The binder covered a surface made mostly of loops on a DUF7878 domain-containing protein from Ornithinibacillus. Part of that surface was acidic, rich in glutamate and aspartate, and part offered aromatic rings and small polar side chains. Every structure and binding outcome described here was computed, not measured.

The target sequence: MDIKFCFQLTKESTTKDAYQLGFLEADLTILVNGHVFFHEPYITIAELGVQLGEWIKNVNSGRMMDMNYLSIDHDEPIINFVYRDNHQWKLTSIWQKFSVDEIIPTNTLLQATNDFLHELHAELNSINYAVKLDKYLPRT

The starting design, a 76-residue minibinder: SMKKKLRKKFKKEKAELEEELAEYLYIKKESRKAARESSDGEEAEDLEELAAEGKALAYLTAEAIGEIDEILEELS

This is the structural model for those sequences.
């Protein structure tokens, strides 16, 4: 199983306010085995990045907690990693284009989300964005 | 003192801008929700444009708040 988070930032992305997590938006596509599972054009991508980063820290510490991305723009979570048992997860979204019936190994989700965070971190640095993802990535 | 009077003025201005920010963010959120729920493509496009306007105004308001915070820091 192959999972990939693809994004493209919007062009108006800087502010001095503490609301920086909620202003940066991106087109987000989640591919499952090359098929579009999720696509939305106004994702608060820095907010997602922080929530995925916290999830990765928990999982790496042995805490298998659900990941439920709740944005400032929505009243309910819109992307979920639901923990089952034995290092297995279910990927769901209220806007999913199809059901992912396969149970997903932890390492598959970790790889996909780490790749996403590295790419997002590089993009945020390239625009000198106020939100930093350094604490979720290896120091080297 | 003049410094204390200026701080009070800028704090009041900040509070007013925070109310405006909340309104613009609410417009953005509700317009996008309505656009997603619409079955009329032209209506949905109009609602997305309204949401973009709300976002742009929220962005400018947040920048103005940031500028006031810099001024208040200098007056502290």
């Amino acid at each position: 199983m192959d999972i990939k988070f693809c994004f493209q930032l919007t062009k108006e992305s800087t502010t001095k306010d503490a609301y920086q997590l909620g202003f940066l938006e991106a087109d987000l596509t989640i591919l499952v085995n090359g098929h579009v599972f999720f696509h939305e054009p106004y994702i608060t991508i820095a907010e997602l990045g922080v929530q995925l980063g916290e999830w990765i820290k928990n999982v790496n510490s042995g805490r298998m907690m659900d990941m439920n991305y709740l944005s400032i723009d929505h009243d309910e979570p819109i992307i979920n990693f639901v923990y089952r048992d034995n290092h297995q997860w279910k990927l769901t979204s209220i806007w999913q284009k199809f059901s992912v019936d396969e149970i997903i190994p932890t390492n598959t989700l970790l790889q996909a989300t780490n790749d996403f965070l590295h790419e997002l971190h590089a993009e945020l640095n390239s625009i000198n964005y106020a939100v930093k993802l350094d604490k979720y990535l290896p120091r080297t | 003192s003049m410094k204390k009077k200026l701080r009070k003025k800028f704090k009041k201005e900040k509070a007013e801008l925070e109310e405006e920010l909340a309104e613009y963010l609410y417009i953005k959120k509700e317009s996008r929700k309505a656009a997603r729920e619409s079955s009329d493509g032209e209506e949905a496009e109009d609602l997305e444009e309204l949401a973009a306007e709300g976002k742009a105004l929220a962005y400018l308001t947040a920048e103005a708040i940031g500028e006031i915070d810099e001024i208040l820091e200098e007056l502290s």

Two binder helices met the target. On the first, Leu21 and Leu25 rested against the target's Tyr19, while Lys28, Lys29, Arg32 and Arg36 formed salt bridges to its acidic residues. On the second, Lys55 paired with the target's Glu25, and Ala58 and Tyr59 lay by its Phe23. Each mutant was made from the best design so far, called the parent.

Aspartate in place of Gly66, on the second helix, gave a predicted gain. Glycine had only grazed the target's Lys16, whereas aspartate hydrogen-bonded to the backbone of target residues Asp17 and Ala18. A carboxylate suits the exposed amide groups of a loop, which probably outweighed the like charge of Asp17 nearby. The binder's Lys55 also picked up contact with the target's Glu12. This mutant became the parent.

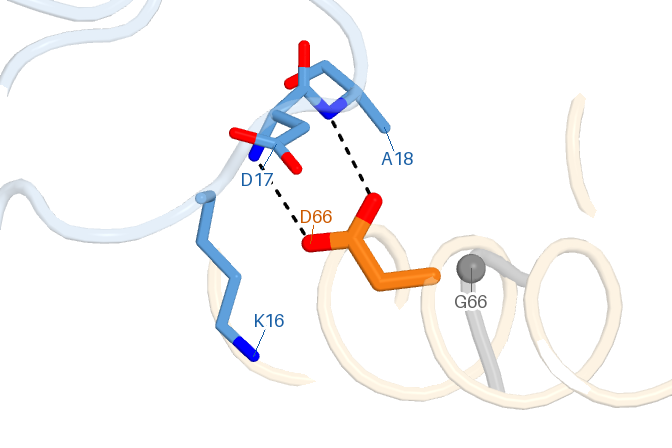
Aspartate in place of Gly66 beside the target's Lys16, Asp17 and Ala18, with the old residue gray, the new side chain orange and target residues blue. In every panel, a dashed line is a polar contact in that particular model; the description keeps to bonds found in a majority of the models.

Tyrosine in place of Lys29, on the first helix, brought a large predicted loss. The lysine had lain against the target's Asp73 and His74 and formed a salt bridge with Asp75. The mutant could not be placed reliably on the target, but a bulky, neutral ring plausibly made a poor partner for this acidic loop.

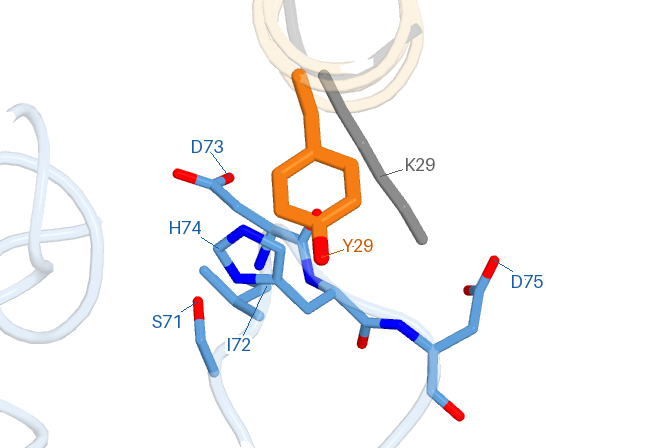
Tyrosine in place of Lys29, overlaid on the parent's pose, with target residues Ser71 through Asp75.

A predicted gain followed from isoleucine in place of Ala58, on the second helix. Alanine had hardly reached the target's Phe23, but isoleucine nestled against both that ring and Tyr19. The larger hydrocarbon probably buried more of the aromatic patch. Although the binder's Lys55 no longer packed against the target's Glu12, Ile58 was carried forward with Asp66.

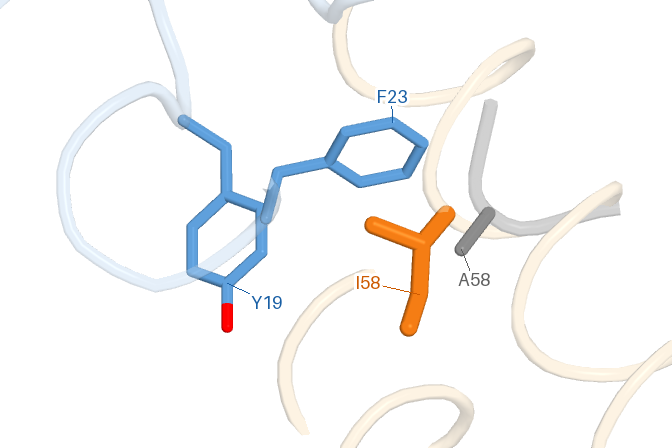
Isoleucine in place of Ala58, with the target's Tyr19 and Phe23.

The next mutant combined phenylalanine in place of Glu48, leucine in place of Glu63 and glutamine in place of Asp66, all on the second helix, for a predicted loss. Phe48 made fuller contact with the target's Tyr42, and the binder's Arg32 gained a salt bridge to Asp73. However, Leu63 gave up a salt bridge to the target's Lys16, Gln66 lost the backbone hydrogen bonds, and the binder's Ile65 came away from Ala18. A looser hold on that target loop may have been responsible, though no single mutation could be blamed.

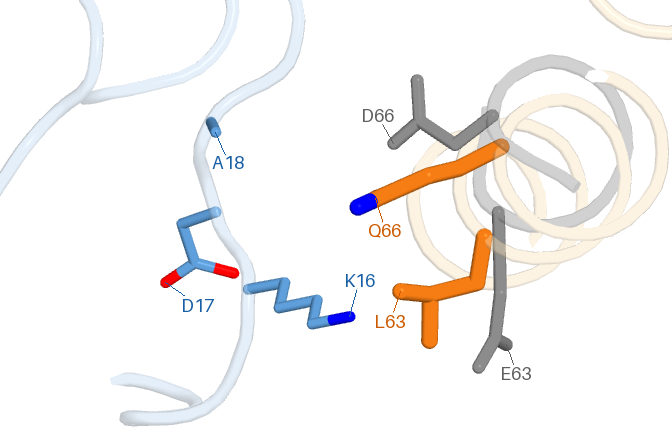
Glutamine in place of Asp66 and leucine in place of Glu63, near the target's Lys16, Asp17 and Ala18.

Serine in place of Arg32, isoleucine in place of Glu48 and serine in place of Glu63 together caused a large predicted loss. In the parent, Arg32 had reached from the first helix to the target's Glu25 and Tyr42, Glu48 had brushed Tyr42, and Glu63 had paired with Lys16. No dependable model of the complex emerged, so the removal of salt bridges from both helices remained only a possible cause.

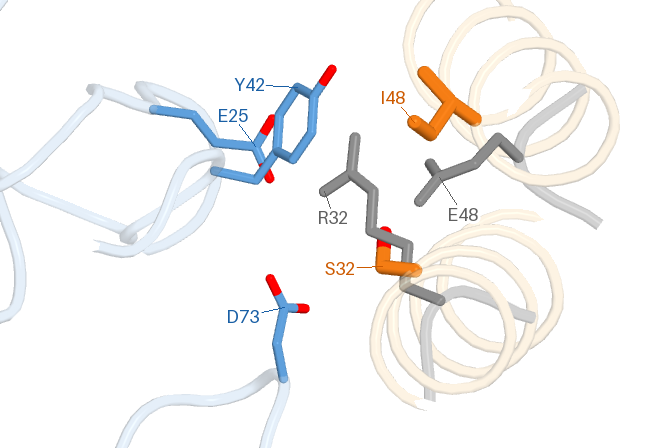
Serine in place of Arg32 and isoleucine in place of Glu48, with the target's Glu25, Tyr42 and Asp73.

With arginine in place of Lys28, proline in place of Arg36 and histidine in place of Ala62, the predicted loss was again large. Lys28 had bridged the target's Glu25 and Asp73, Arg36 had engaged its Glu40 and Trp95, and Ala62 had sat against its Ala18. Proline can disrupt a helix, and larger side chains can crowd an interface, but the mutant's position was uncertain and these effects could not be separated.

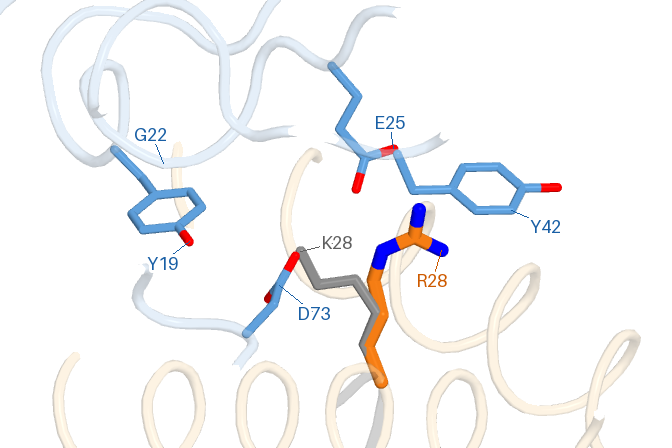
Arginine in place of Lys28, overlaid on the parent's pose, with target residues including Glu25, Tyr42 and Asp73.

Tyrosine in place of Arg32 produced a predicted loss. It kept the packing against the target's Tyr42 but turned the salt bridge with Glu25 into a hydrogen bond, and the binder's Ile58 slipped off the target's Phe23. A neutral hydroxyl apparently could not make up for a positive charge on this acidic surface.

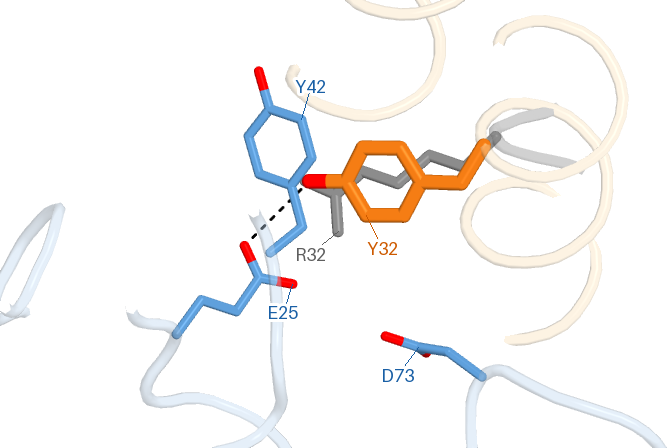
Tyrosine in place of Arg32, among the target's Glu25, Tyr42 and Asp73.

On the second helix, tyrosine in place of Lys55 led to a large predicted loss. Lysine had formed salt bridges with the target's Glu12 and Glu25 and a hydrogen bond to the backbone of Phe23. Tyrosine retained that hydrogen bond and leaned on the target's Lys11 and Glu25, so the missing charge was the likeliest explanation.

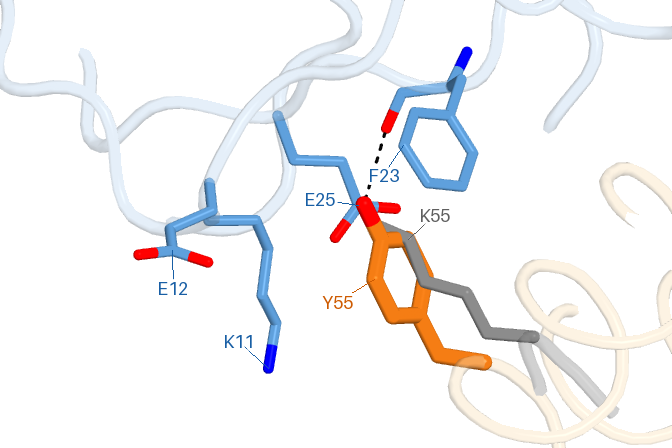
Tyrosine in place of Lys55, with the target's Lys11, Glu12, Phe23 and Glu25.

Tyrosine in place of Lys29 came up again, now in the parent carrying Ile58, and repeated its large predicted loss. Once more the mutation removed the partner of the target's Asp75 and left no trustworthy binding arrangement. Extra packing on the other helix evidently did not compensate.

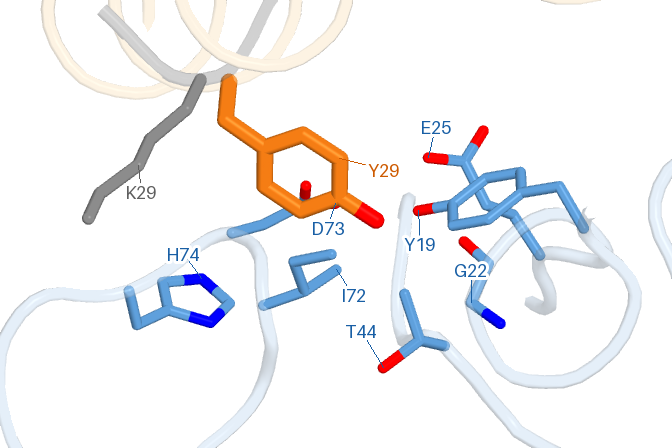
Tyrosine in place of Lys29, overlaid on the parent's pose, with target residues including Ile72, Asp73 and His74.

Isoleucine in place of Tyr59, on the second helix, came out as a large predicted loss. The tyrosine had spread across the target's Ser13, Thr15 and Phe23, while isoleucine held no consistent contact. The shorter, branched side chain probably could not span the gap.

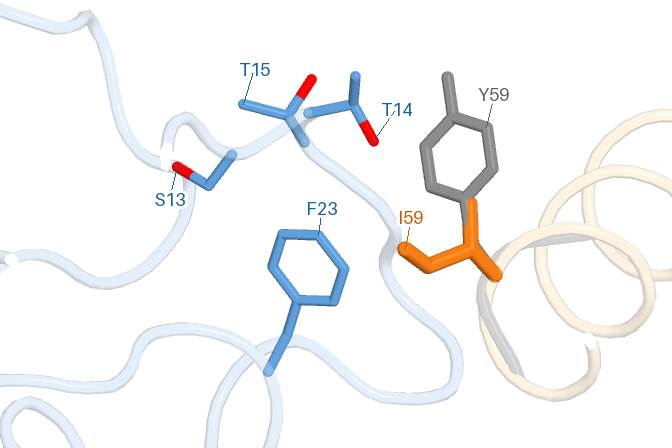
Isoleucine in place of Tyr59, with the target's Ser13, Thr14, Thr15 and Phe23.

Leucine in place of Lys28 resulted in a large predicted loss. From the first helix, lysine had paired with both Glu25 and Asp73 of the target. The mutant's placement was too uncertain to interpret, but a hydrocarbon would have left those carboxylates without their shared countercharge.

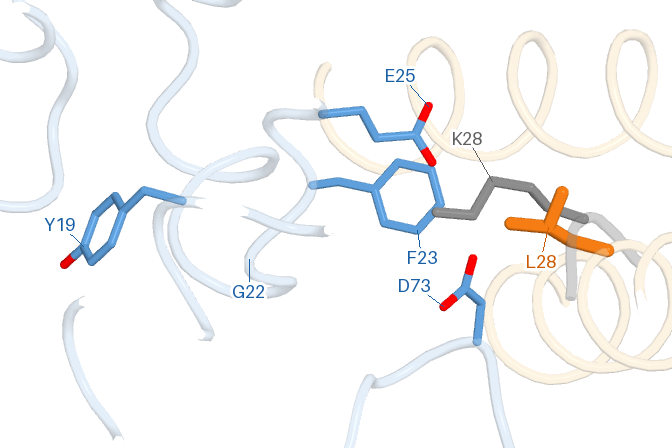
Leucine in place of Lys28, with target residues including Phe23, Glu25 and Asp73.

Isoleucine in place of Leu25, methionine in place of Glu48 and lysine in place of Glu63 together delivered a predicted gain. On the first helix, Ile25 kept contact with the target's Tyr19 and added Ile72. On the second, Met48 settled against the target's Tyr42, which glutamate had only skimmed, while Lys63 lost the salt bridge to its Lys16 and just brushed Thr15. Added hydrophobic contact may have outweighed the lost ion pair, although no mutation was tested alone. All three passed into the new parent.

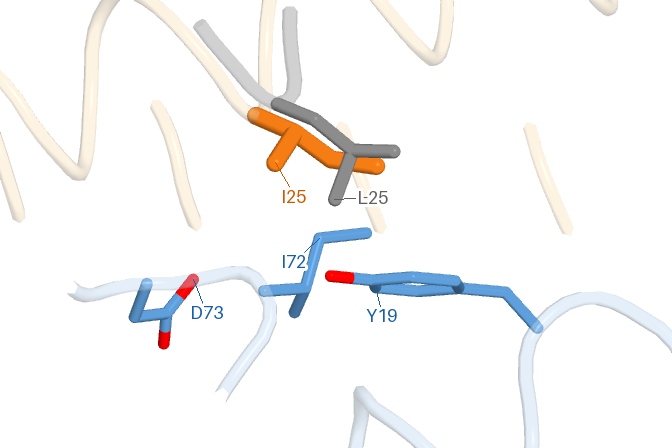
Isoleucine in place of Leu25, with the target's Tyr19, Ile72 and Asp73.

Combining glutamate in place of Lys28, leucine in place of Lys33 and methionine in place of Tyr59 gave a large predicted loss. The lysines had paired with the target's Glu25, Asp73 and Asp75, and Tyr59 had covered its Ser13 to Thr15 and Phe23. Charge reversal at binder position 28 would be expected to repel the target, but without a reliable complex the cause stayed open.

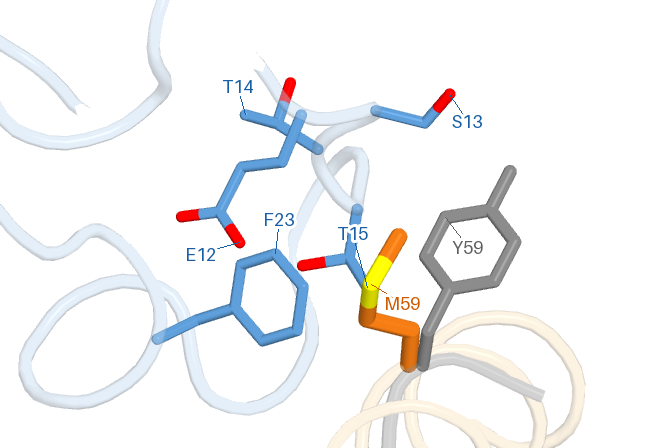
Methionine in place of Tyr59, overlaid on the parent's pose, with the target's Glu12 through Thr15 and Phe23.

For glutamate in place of Ile58, the outcome was a large predicted loss. Glutamate still lay against the target's Tyr19 and Phe23, though the binder's neighbouring Tyr59 lost touch with Thr14. Reaching the rings was evidently not enough, probably because a carboxylate there had to shed water with no positive partner in return.

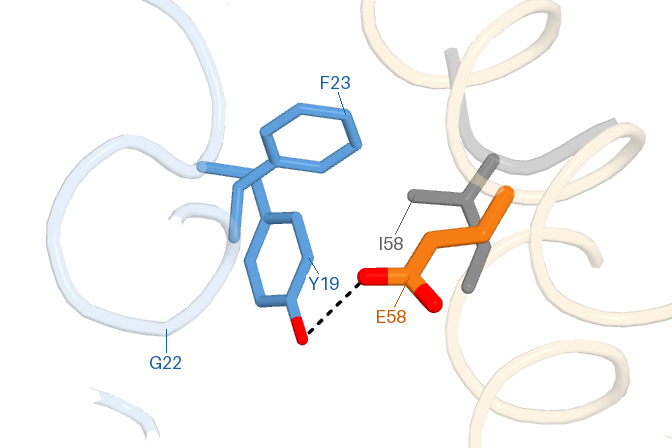
Glutamate in place of Ile58, with the target's Tyr19, Gly22 and Phe23.

Leucine in place of Asp66 brought a large predicted loss. In this parent, aspartate had hydrogen-bonded to the target backbone at Lys16, Asp17 and Ala18. Leucine, similar in shape but nonpolar, made no lasting contact. The binder's Lys55 gained packing against the target's Glu25, but Ile25 and Ile58 both left its Tyr19, and Tyr59 left its Thr14. This suggested that the aspartate had helped position the whole binder.

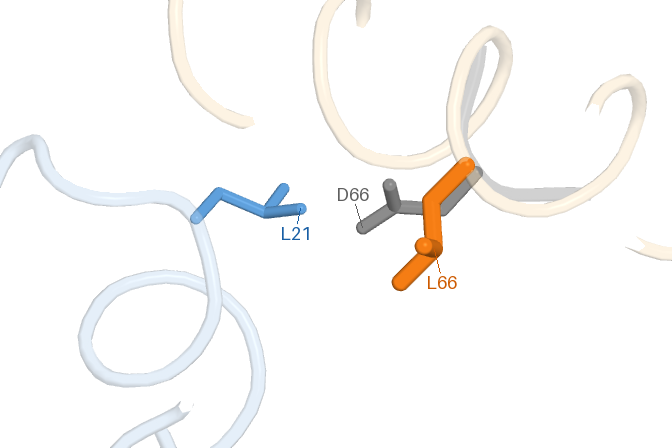
Leucine in place of Asp66, with the parent overlaid on the mutant's pose and the target's Leu21 drawn.

A mutant with tyrosine in place of Arg36, asparagine in place of Tyr59 and valine in place of Ile65 showed a large predicted loss. On the parent's first helix, Arg36 had formed a salt bridge with the target's Glu40 and rested against its Trp95. On the second, Tyr59 had covered the target's Ser13 to Thr15 and Phe23, and Ile65 had touched its Ala18. Removing a charge and shortening two packing side chains may have loosened the hold of both helices, but the mutant could not be positioned with any certainty, and each mutation's share remained unknown.

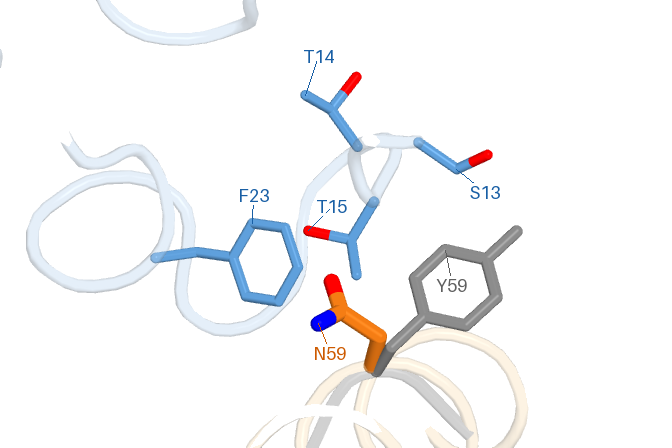
Asparagine in place of Tyr59, overlaid on the parent's pose, with the target's Ser13, Thr14, Thr15 and Phe23.

Methionine in place of Lys29 registered a large predicted loss. It still touched the target's Asp73 but lost His74 and the salt bridge to Asp75. The binder's Glu30 no longer sat near the like charge of Asp75, yet that did not rescue the mutant. Since slender methionine and bulky tyrosine both fared badly here, lysine's charge was probably what mattered.

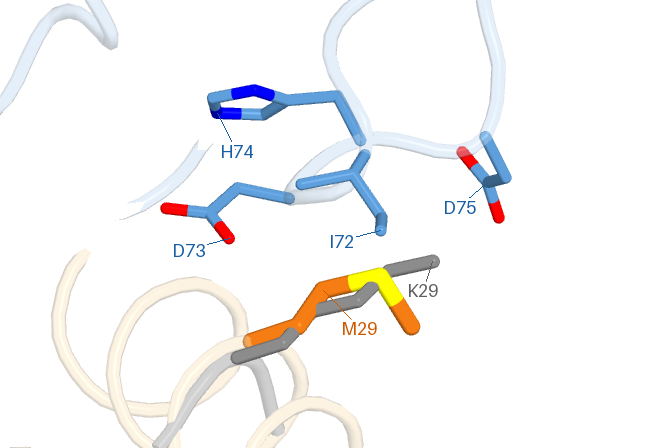
Methionine in place of Lys29, with target residues Ile72 through Asp75.

The best design overall carried Ile25, Met48, Ile58, Lys63 and Asp66. It showed a large predicted gain over the start, and its interface was modelled with confidence.

Its sequence: SMKKKLRKKFKKEKAELEEELAEYIYIKKESRKAARESSDGEEAEDLMELAAEGKALIYLTAKAIDEIDEILEELS

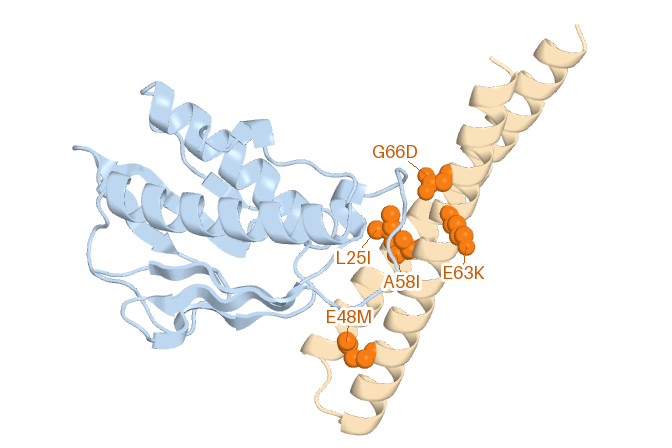
The whole final complex, with the target pale blue, the binder pale orange and side chains that differ from the start as orange spheres.

Against this target, the predictions favored positive side chains facing the acidic surface. The binder's Lys28, Lys29, Arg32 and Lys55 served the target's Glu12, Glu25, Asp73 and Asp75, and each neutral replacement tried gave a predicted loss. Binder residues Lys33 and Arg36 added salt bridges too, but were changed only in combinations.

The predictions also favored a hydrophobic side chain such as isoleucine at binder position 58, against the target's Tyr19 and Phe23, a long aromatic one such as tyrosine at 59, and aspartate at 66 to hold the target backbone from Lys16 to Ala18. The binder's Ile25, Met48 and Lys63 were supported only as a set. The changes to avoid were neutralizing those basic residues, putting an acid on the aromatic patch, shortening Tyr59, and trading the hydrogen bonds of Asp66 for nonpolar bulk.